# Fitting a nanobody to a VapC toxin

A glutamine sits at the end of a helix on our target, and in the starting model both CDR1 and CDR3 of the binder reach toward it. Around it lie acidic and basic side chains and a patch of leucines. The target is a VapC family toxin from a type II toxin-antitoxin system of Brevundimonas, and the binder is a nanobody of 115 residues.

Here is the target: MRYLLDTNVAIWLIAKPERLSGLTLERLGDTSNDLVVSAVSVVEVAIKRSLGKLDINERFIEELQAQDCRFLSVNVRHAWQVSSLPWIHRDPFDRLIVAQAQIEGATLVTSDRTLIDYDVQVLLV

Here is our starting nanobody: QVQLVESGGALVQPGGSLRLSCAASGFTVDLFAMRWYRQAPGKEREWVAGMESFDDSTSYEDSVKGRFTISRDDARNTVYLQMNSLKPEDTAVYYCNVFVRKLYWGQGTQVTVSS

Modelled complex:
Amino acid sequence: MRYLLDTNVAIWLIAKPERLSGLTLERLGDTSNDLVVSAVSVVEVAIKRSLGKLDINERFIEELQAQDCRFLSVNVRHAWQVSSLPWIHRDPFDRLIVAQAQIEGATLVTSDRTLIDYDVQVLLV
Amino acid sequence: QVQLVESGGALVQPGGSLRLSCAASGFTVDLFAMRWYRQAPGKEREWVAGMESFDDSTSYEDSVKGRFTISRDDARNTVYLQMNSLKPEDTAVYYCNVFVRKLYWGQGTQVTVSS
Repeated sequence: MRYLLDTNVAIWLIAKPERLSGLTLERLGDTSNDLVVSAVSVVEVAIKRSLGKLDINERFIEELQAQDCRFLSVNVRHAWQVSSLPWIHRDPFDRLIVAQAQIEGATLVTSDRTLIDYDVQVLLV
Repeated sequence: QVQLVESGGALVQPGGSLRLSCAASGFTVDLFAMRWYRQAPGKEREWVAGMESFDDSTSYEDSVKGRFTISRDDARNTVYLQMNSLKPEDTAVYYCNVFVRKLYWGQGTQVTVSS
């Protein structure tokens, strides 16, 4: 399985794993599965940190790498795919991550139930 | 490869203090969220305290707030749980825990609070 973690789930995995169920942690920890974090999530974290809205340091990237997460760049296909998304969710970060999950055939791992309405596989946490 | 070894459990009187240690190997304690859990006889294992890797923020289960303190020594690769004002209800096996690609638990250390 390829799991694309949304920004909050990525933060929980490294900082607050108790927010995730034991079953979810077993799935994400299974080495046969690919854990993927979007560069969009890194941008979101960087912006929120610079605005003082998120108290997280630059080791965020290092800690995800220590969990063997692979980073996914945003390409033109990902960016343009956003134009095809229905307006269910207004957050541009979430819309980009959904578009990437569609293009990459990844299961989106999220706590946001509204993302179920997109045409993407969702692991709700 | 990843190992957690708890120590410091003892028999103490009510109102006493105790410091538990969790010595880690196979990873560095400053890169991963470290947690303490406990399991009382006949009960499910419950979360007690946690420390975030980012800013060393700490959090506690309500019944231990103000009495227990989680801390970390990066040089010794060890996490501590300072337990003050101990009560008979704190009697349990205490475990430290980390997620590094999977959940790892130590073997536990017994804390008994009784007169």

Nobody has measured binding here; every structure and outcome is a computed prediction. Numbering runs sequentially along each chain, with no antibody scheme. At each step we mutate the best design so far, the incumbent, and replace it only when the variant does better.

## 1. D30→L and R101→S

We begin with two charged binder residues. D30, in CDR1, forms a salt bridge and a backbone hydrogen bond with target R59. R101, in CDR3, lies against target Q67 and D68, bonding to the first through its backbone and pairing charges with the second.

If D30→L and R101→S are made, binding is predicted to be poorer. The variant cannot be placed reliably on the target, so we have no new contacts to read. Losing the salt bridges is a plausible cause, though we cannot divide the blame.

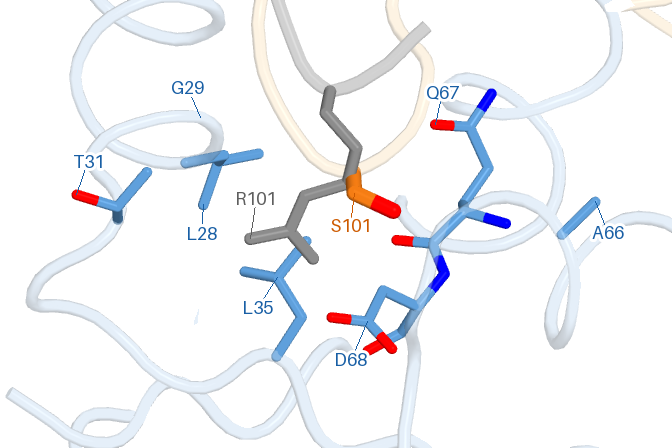
Binder R101→S, with the old side chain in gray, the new one in orange, and target residues including Q67 and D68 in blue. The close-ups each come from a single predicted structure, whose polar contacts are dashed; the text follows the consensus of the predictions, so the two can differ.

## 2. R101→Y

Now tyrosine alone replaces the arginine that meets target Q67 and D68. Assessed in the model, R101→Y underperforms the incumbent. Again no trustworthy placement emerges. Tyrosine offers bulk and a hydroxyl but no positive charge, which suggests that arginine's charge or flexible reach matters near D68.

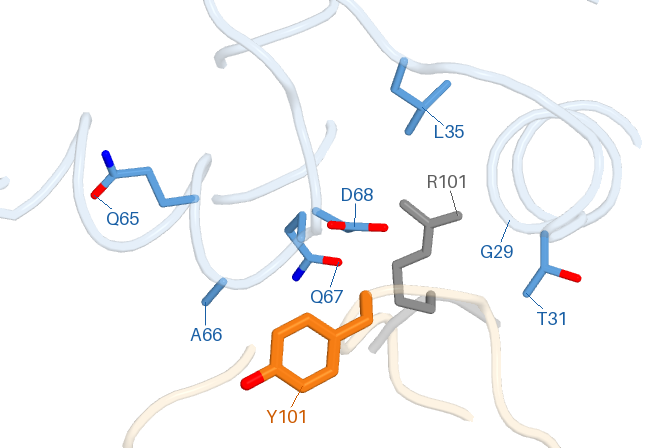
Binder R101→Y, shown with target G29, L35, Q67 and D68.

## 3. E52→T

We move to CDR2, where binder E52 rests against target K16 and forms a salt bridge with it. Predicted binding after E52→T is stronger, and this becomes our incumbent.

T52 sits against target A15. Nearby, binder L31 picks up target A66, while binder F54 gains a backbone hydrogen bond to target E63 and leaves F60. An exposed salt bridge often earns little in competition with water, and the shorter, neutral side chain may let the loop settle better.

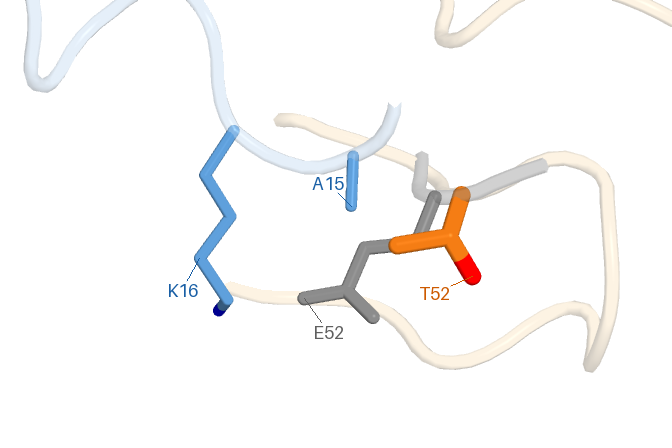
Binder E52→T beside target A15 and K16.

## 4. T52→N and L103→F

Binder T52 touches target A15, and binder L103, in CDR3, touches target L25. With T52→N and L103→F, modelled binding holds steady, so we keep the incumbent.

F103 reaches target P17 as well as L25, but N52 only grazes A15. Binder L31, A33 and W47 lose their packing against target A66, A15 and E18, respectively. Gains and losses may simply cancel.

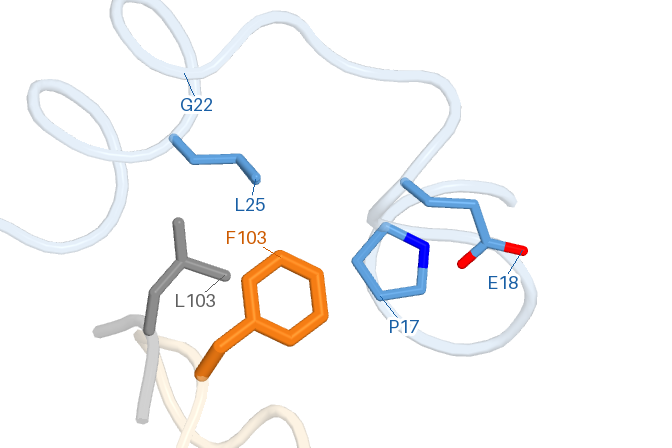
Binder L103→F near target P17, E18, G22 and L25.

## 5. L31→S and L103→V

Here two binder leucines shrink: L31, which lies on target E62 and A66, and L103, on target L25. The variant is expected to bind less tightly than the incumbent.

V103 still meets L25, whereas S31 merely brushes target R59 and E63. Lost packing along that helix looks the likelier cause, although neither mutation is tested alone.

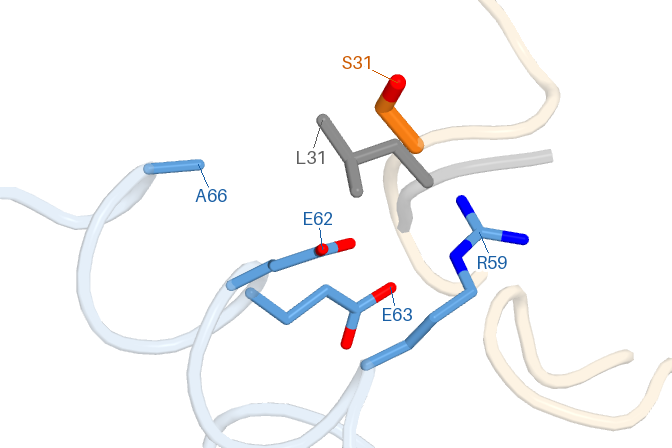
Binder L31→S beside target R59, E62, E63 and A66.

## 6. F32→N

Next door in CDR1, the ring of binder F32 covers target A66 and Q67. If F32→N is made, predicted binding is poorer. The model finds no dependable arrangement for the complex. We can only infer that a small polar amide is a poor substitute for a broad ring over alanine's methyl group.

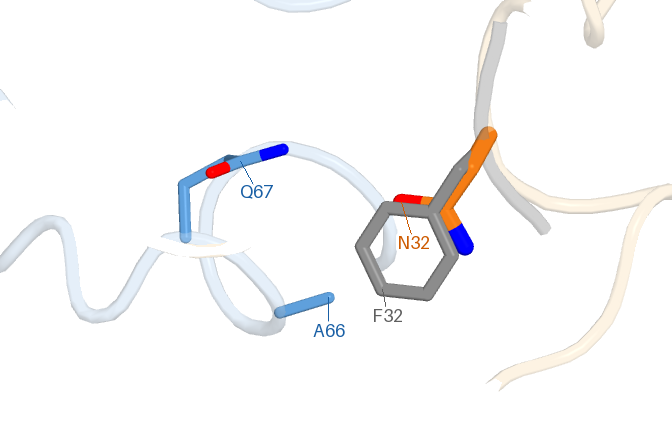
Binder F32→N, shown with target A66 and Q67.

## 7. V100→I

Binder V100, in CDR3, hardly reaches target Q67, and isoleucine adds one carbon. Assessed computationally, V100→I performs like the incumbent, so valine stays.

I100 is just as peripheral. Some contacts slip elsewhere, including binder L31 with target A66 and binder F32 with target Q67, at no evident cost. A changed contact need not mean a changed outcome.

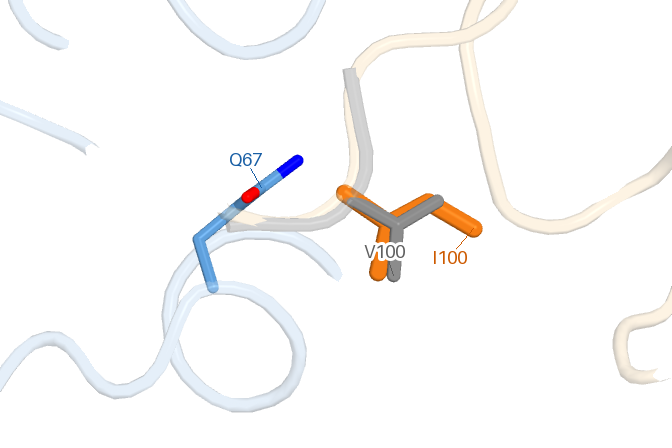
Binder V100→I next to target Q67.

## 8. F99→L and V100→R

Binder F99 lies against target L13, L25, G29 and Q67, with a backbone hydrogen bond to Q67, which binder V100 only skims. Computed binding after F99→L and V100→R is stronger, and we carry both forward.

L99 keeps that bond and nestles among target L13, P17 and L25. R100 scarcely meets A66 and Q67. Binder R101 gains a hydrogen bond to the backbone of target D30, while binder F32 leaves Q67. Leucine may fit the nonpolar patch better, but we cannot exclude a contribution from the new arginine.

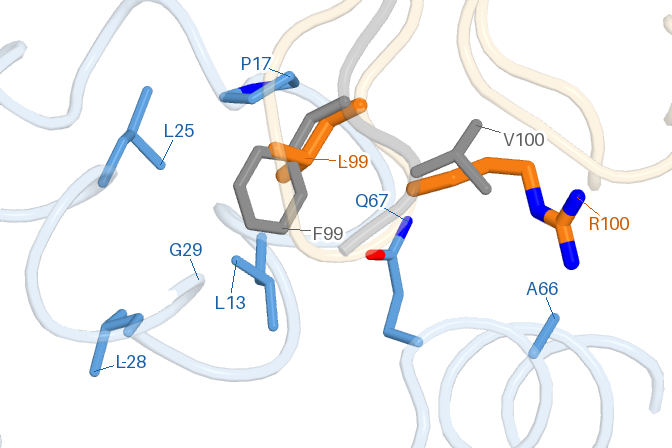
Binder F99→L and V100→R, with target L13, P17, L25, A66 and Q67.

## 9. R35→Y

In the incumbent, binder R35 leans on target P17 and forms a salt bridge with E18. The R35→Y variant is expected to bind less tightly.

Y35 retains P17 but cannot supply the charge, and binder A33 loses touch with target A15. This salt bridge appears worth keeping, unlike the one we gave up at position 52.

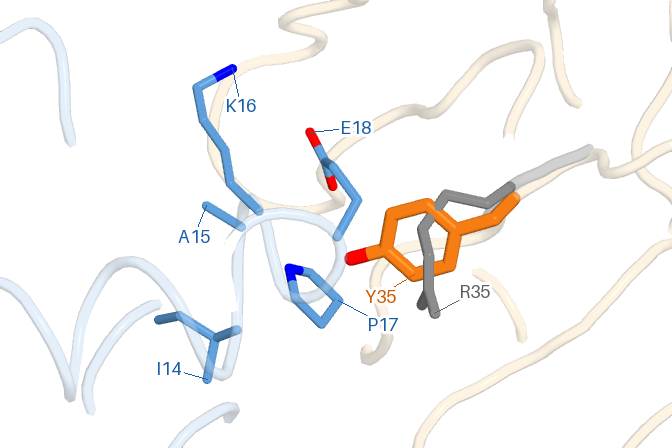
Binder R35→Y near target A15, P17 and E18.

## 10. F54→Q and D55→N

Back in CDR2, binder F54 spreads across target I14, A15, I56, R59 and E63, with backbone hydrogen bonds to N57 and E63. Binder D55 sits against the target's own D55. With F54→Q and D55→N, predicted binding improves, and both join the incumbent.

Q54 contacts target I56 and E63 and hydrogen-bonds to E63 and to both the side chain and backbone of N57. N55 bonds to target D55 and N57. Elsewhere, binder A33 gains target P17, and binder R101 loses packing on Q67 and D68. Relief of repulsion between the aspartates could explain the gain, as could glutamine's polar network.

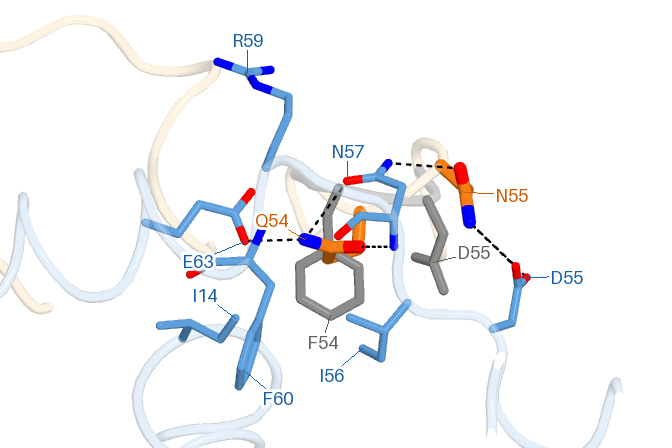
Binder F54→Q and D55→N, with target D55, I56, N57 and E63.

## 11. F32→Y

Binder F32 now rests on target A66, and tyrosine adds a hydroxyl to its ring. If F32→Y is made, binding is predicted to be comparable, so phenylalanine stays.

Y32 makes the same contact. Together with the asparagine result, this suggests that the ring is the useful feature and the hydroxyl adds little.

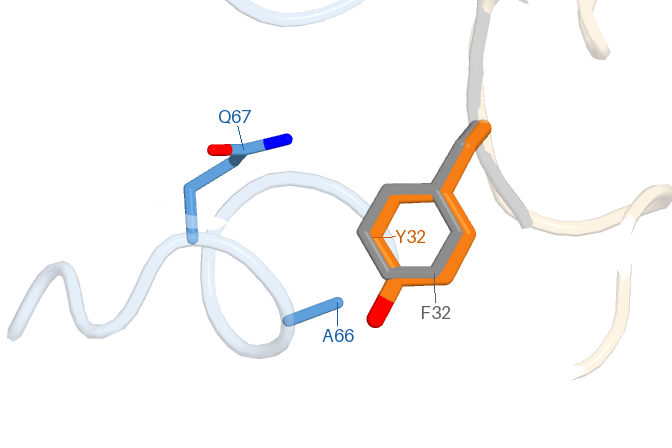
Binder F32→Y beside target A66 and Q67.

## 12. D30→S and F32→Y

We pair that mutation over target A66 with a serine at binder D30, which holds target R59 by a salt bridge and a backbone hydrogen bond. Assessed in the model, the pair underperforms the incumbent.

Y32 still covers A66, and S30 keeps the backbone bond but loses the charge pairing. Binder N55 also loses its bond to target N57. Because F32→Y alone makes little difference, D30→S is the probable cause.

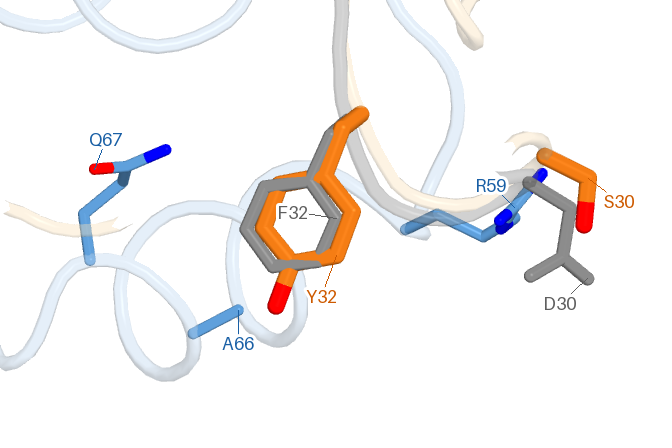
Binder D30→S and F32→Y, with target R59, A66 and Q67.

## 13. D30→S and L103→S

This time serines replace both binder D30, the partner of target R59, and binder L103, on target L25. Modelled binding after these mutations is weaker.

S30 again retains only the backbone bond, and S103 hardly reaches L25. The missing charge fits the previous step. Lost nonpolar contact may add to the cost, but we cannot separate its share.

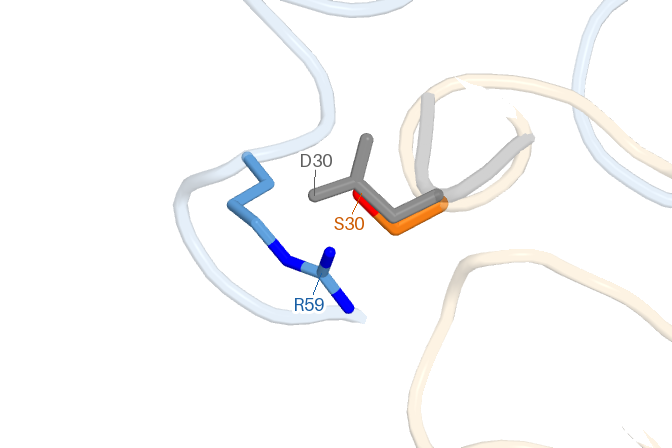
Binder D30→S next to target R59.

## 14. T52→W

Binder T52 rests on target A15, and we exchange it for the largest side chain available. The T52→W variant is expected to bind more tightly, and it becomes the incumbent.

W52 spans target I14, A15 and I56 and donates a hydrogen bond to E63. Binder Q54 shifts its packing from target E63 to N57, binder N55 loses its bond to N57, and binder R101 regains packing on target D68. Tryptophan seems to suit a nonpolar surface with an acidic rim. Threonine's earlier advantage therefore probably owes more to shedding glutamate than to being small.

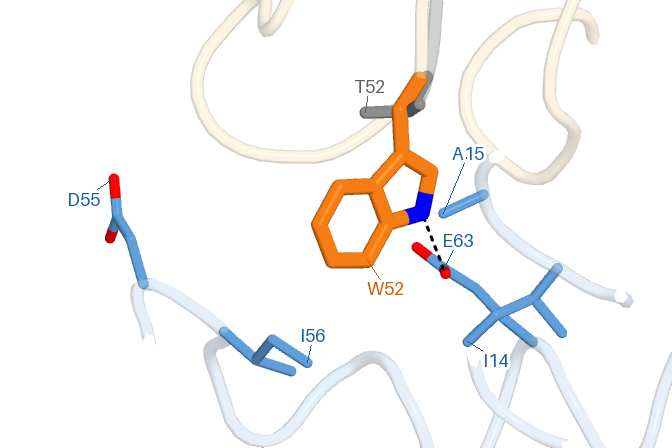
Binder T52→W among target I14, A15, I56 and E63.

## 15. L99→F and R101→S

Binder L99 contacts target L13, P17, L25 and Q67. Binder R101 now hydrogen-bonds to the backbones of target L28, D30 and N33, lies against G29 and L35, and forms a salt bridge with D68. With L99→F and R101→S, predicted binding deteriorates sharply.

F99 trades P17 for G29. S101 keeps a backbone bond to Q67 and hydrogen-bonds to D68, but arginine's wider network disappears. That loss is a likely cause, in line with step 2, though restoring phenylalanine may also hurt.

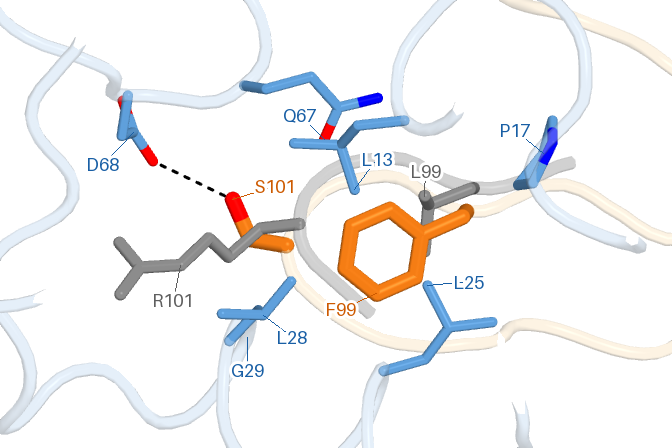
Binder L99→F and R101→S, with target L13, P17, L25, G29, Q67 and D68.

## 16. L99→P

Proline replaces the binder leucine that meets target L13, P17, L25 and Q67. If L99→P is made, binding is predicted to be far poorer.

P99 preserves the backbone bond to Q67 but packs only against P17. Binder R101 gains some contacts, while binder L31, Q54 and K102 lose target E63, I56 and G29, respectively. Proline probably falls short of the target's leucines, and its rigid ring may also reshape CDR3.

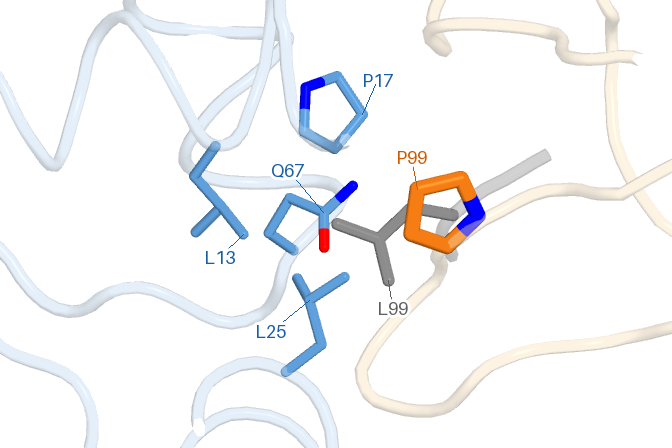
Binder L99→P near target L13, P17, L25 and Q67.

## What this target wants

Our best design comes from step 14 and carries E52→W, F54→Q, D55→N, F99→L and V100→R. It is predicted to bind far better than the start, with a confidently modelled interface.

Here is its sequence: QVQLVESGGALVQPGGSLRLSCAASGFTVDLFAMRWYRQAPGKEREWVAGMWSQNDSTSYEDSVKGRFTISRDDARNTVYLQMNSLKPEDTAVYYCNVLRRKLYWGQGTQVTVSS

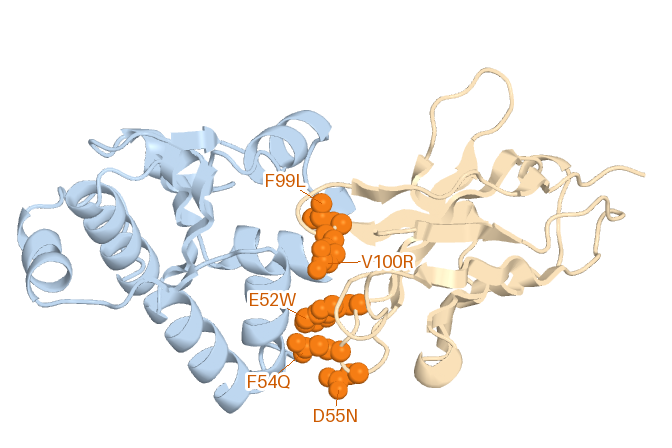
The whole final complex, with the target in pale blue, the binder in pale orange, and side chains that differ from the start as orange spheres.

In the binder's CDR3, the predictions favor leucine at 99 against target L13, P17 and L25, and arginine at 101 to reach target D68 and the nearby backbone. A nonpolar residue at 103 seems suited to target L25, though it is never tested alone. Position 100 makes little direct contact.

In CDR2, they favor tryptophan at 52, across target I14, A15 and I56, and the pair of neutral amides at 54 and 55, facing target D55, N57 and E63. In CDR1, they favor leucine at 31 and an aromatic ring at 32 over target A66, with arginine at 35 opposite target E18. Aspartate is preferred at 30, near target R59, although the final model shows only its backbone bond.

The predictions argue against proline at binder position 99, small polar residues at 31 or 32, and giving up the arginines at 35 or 101. An acid facing target D55 is probably best avoided too.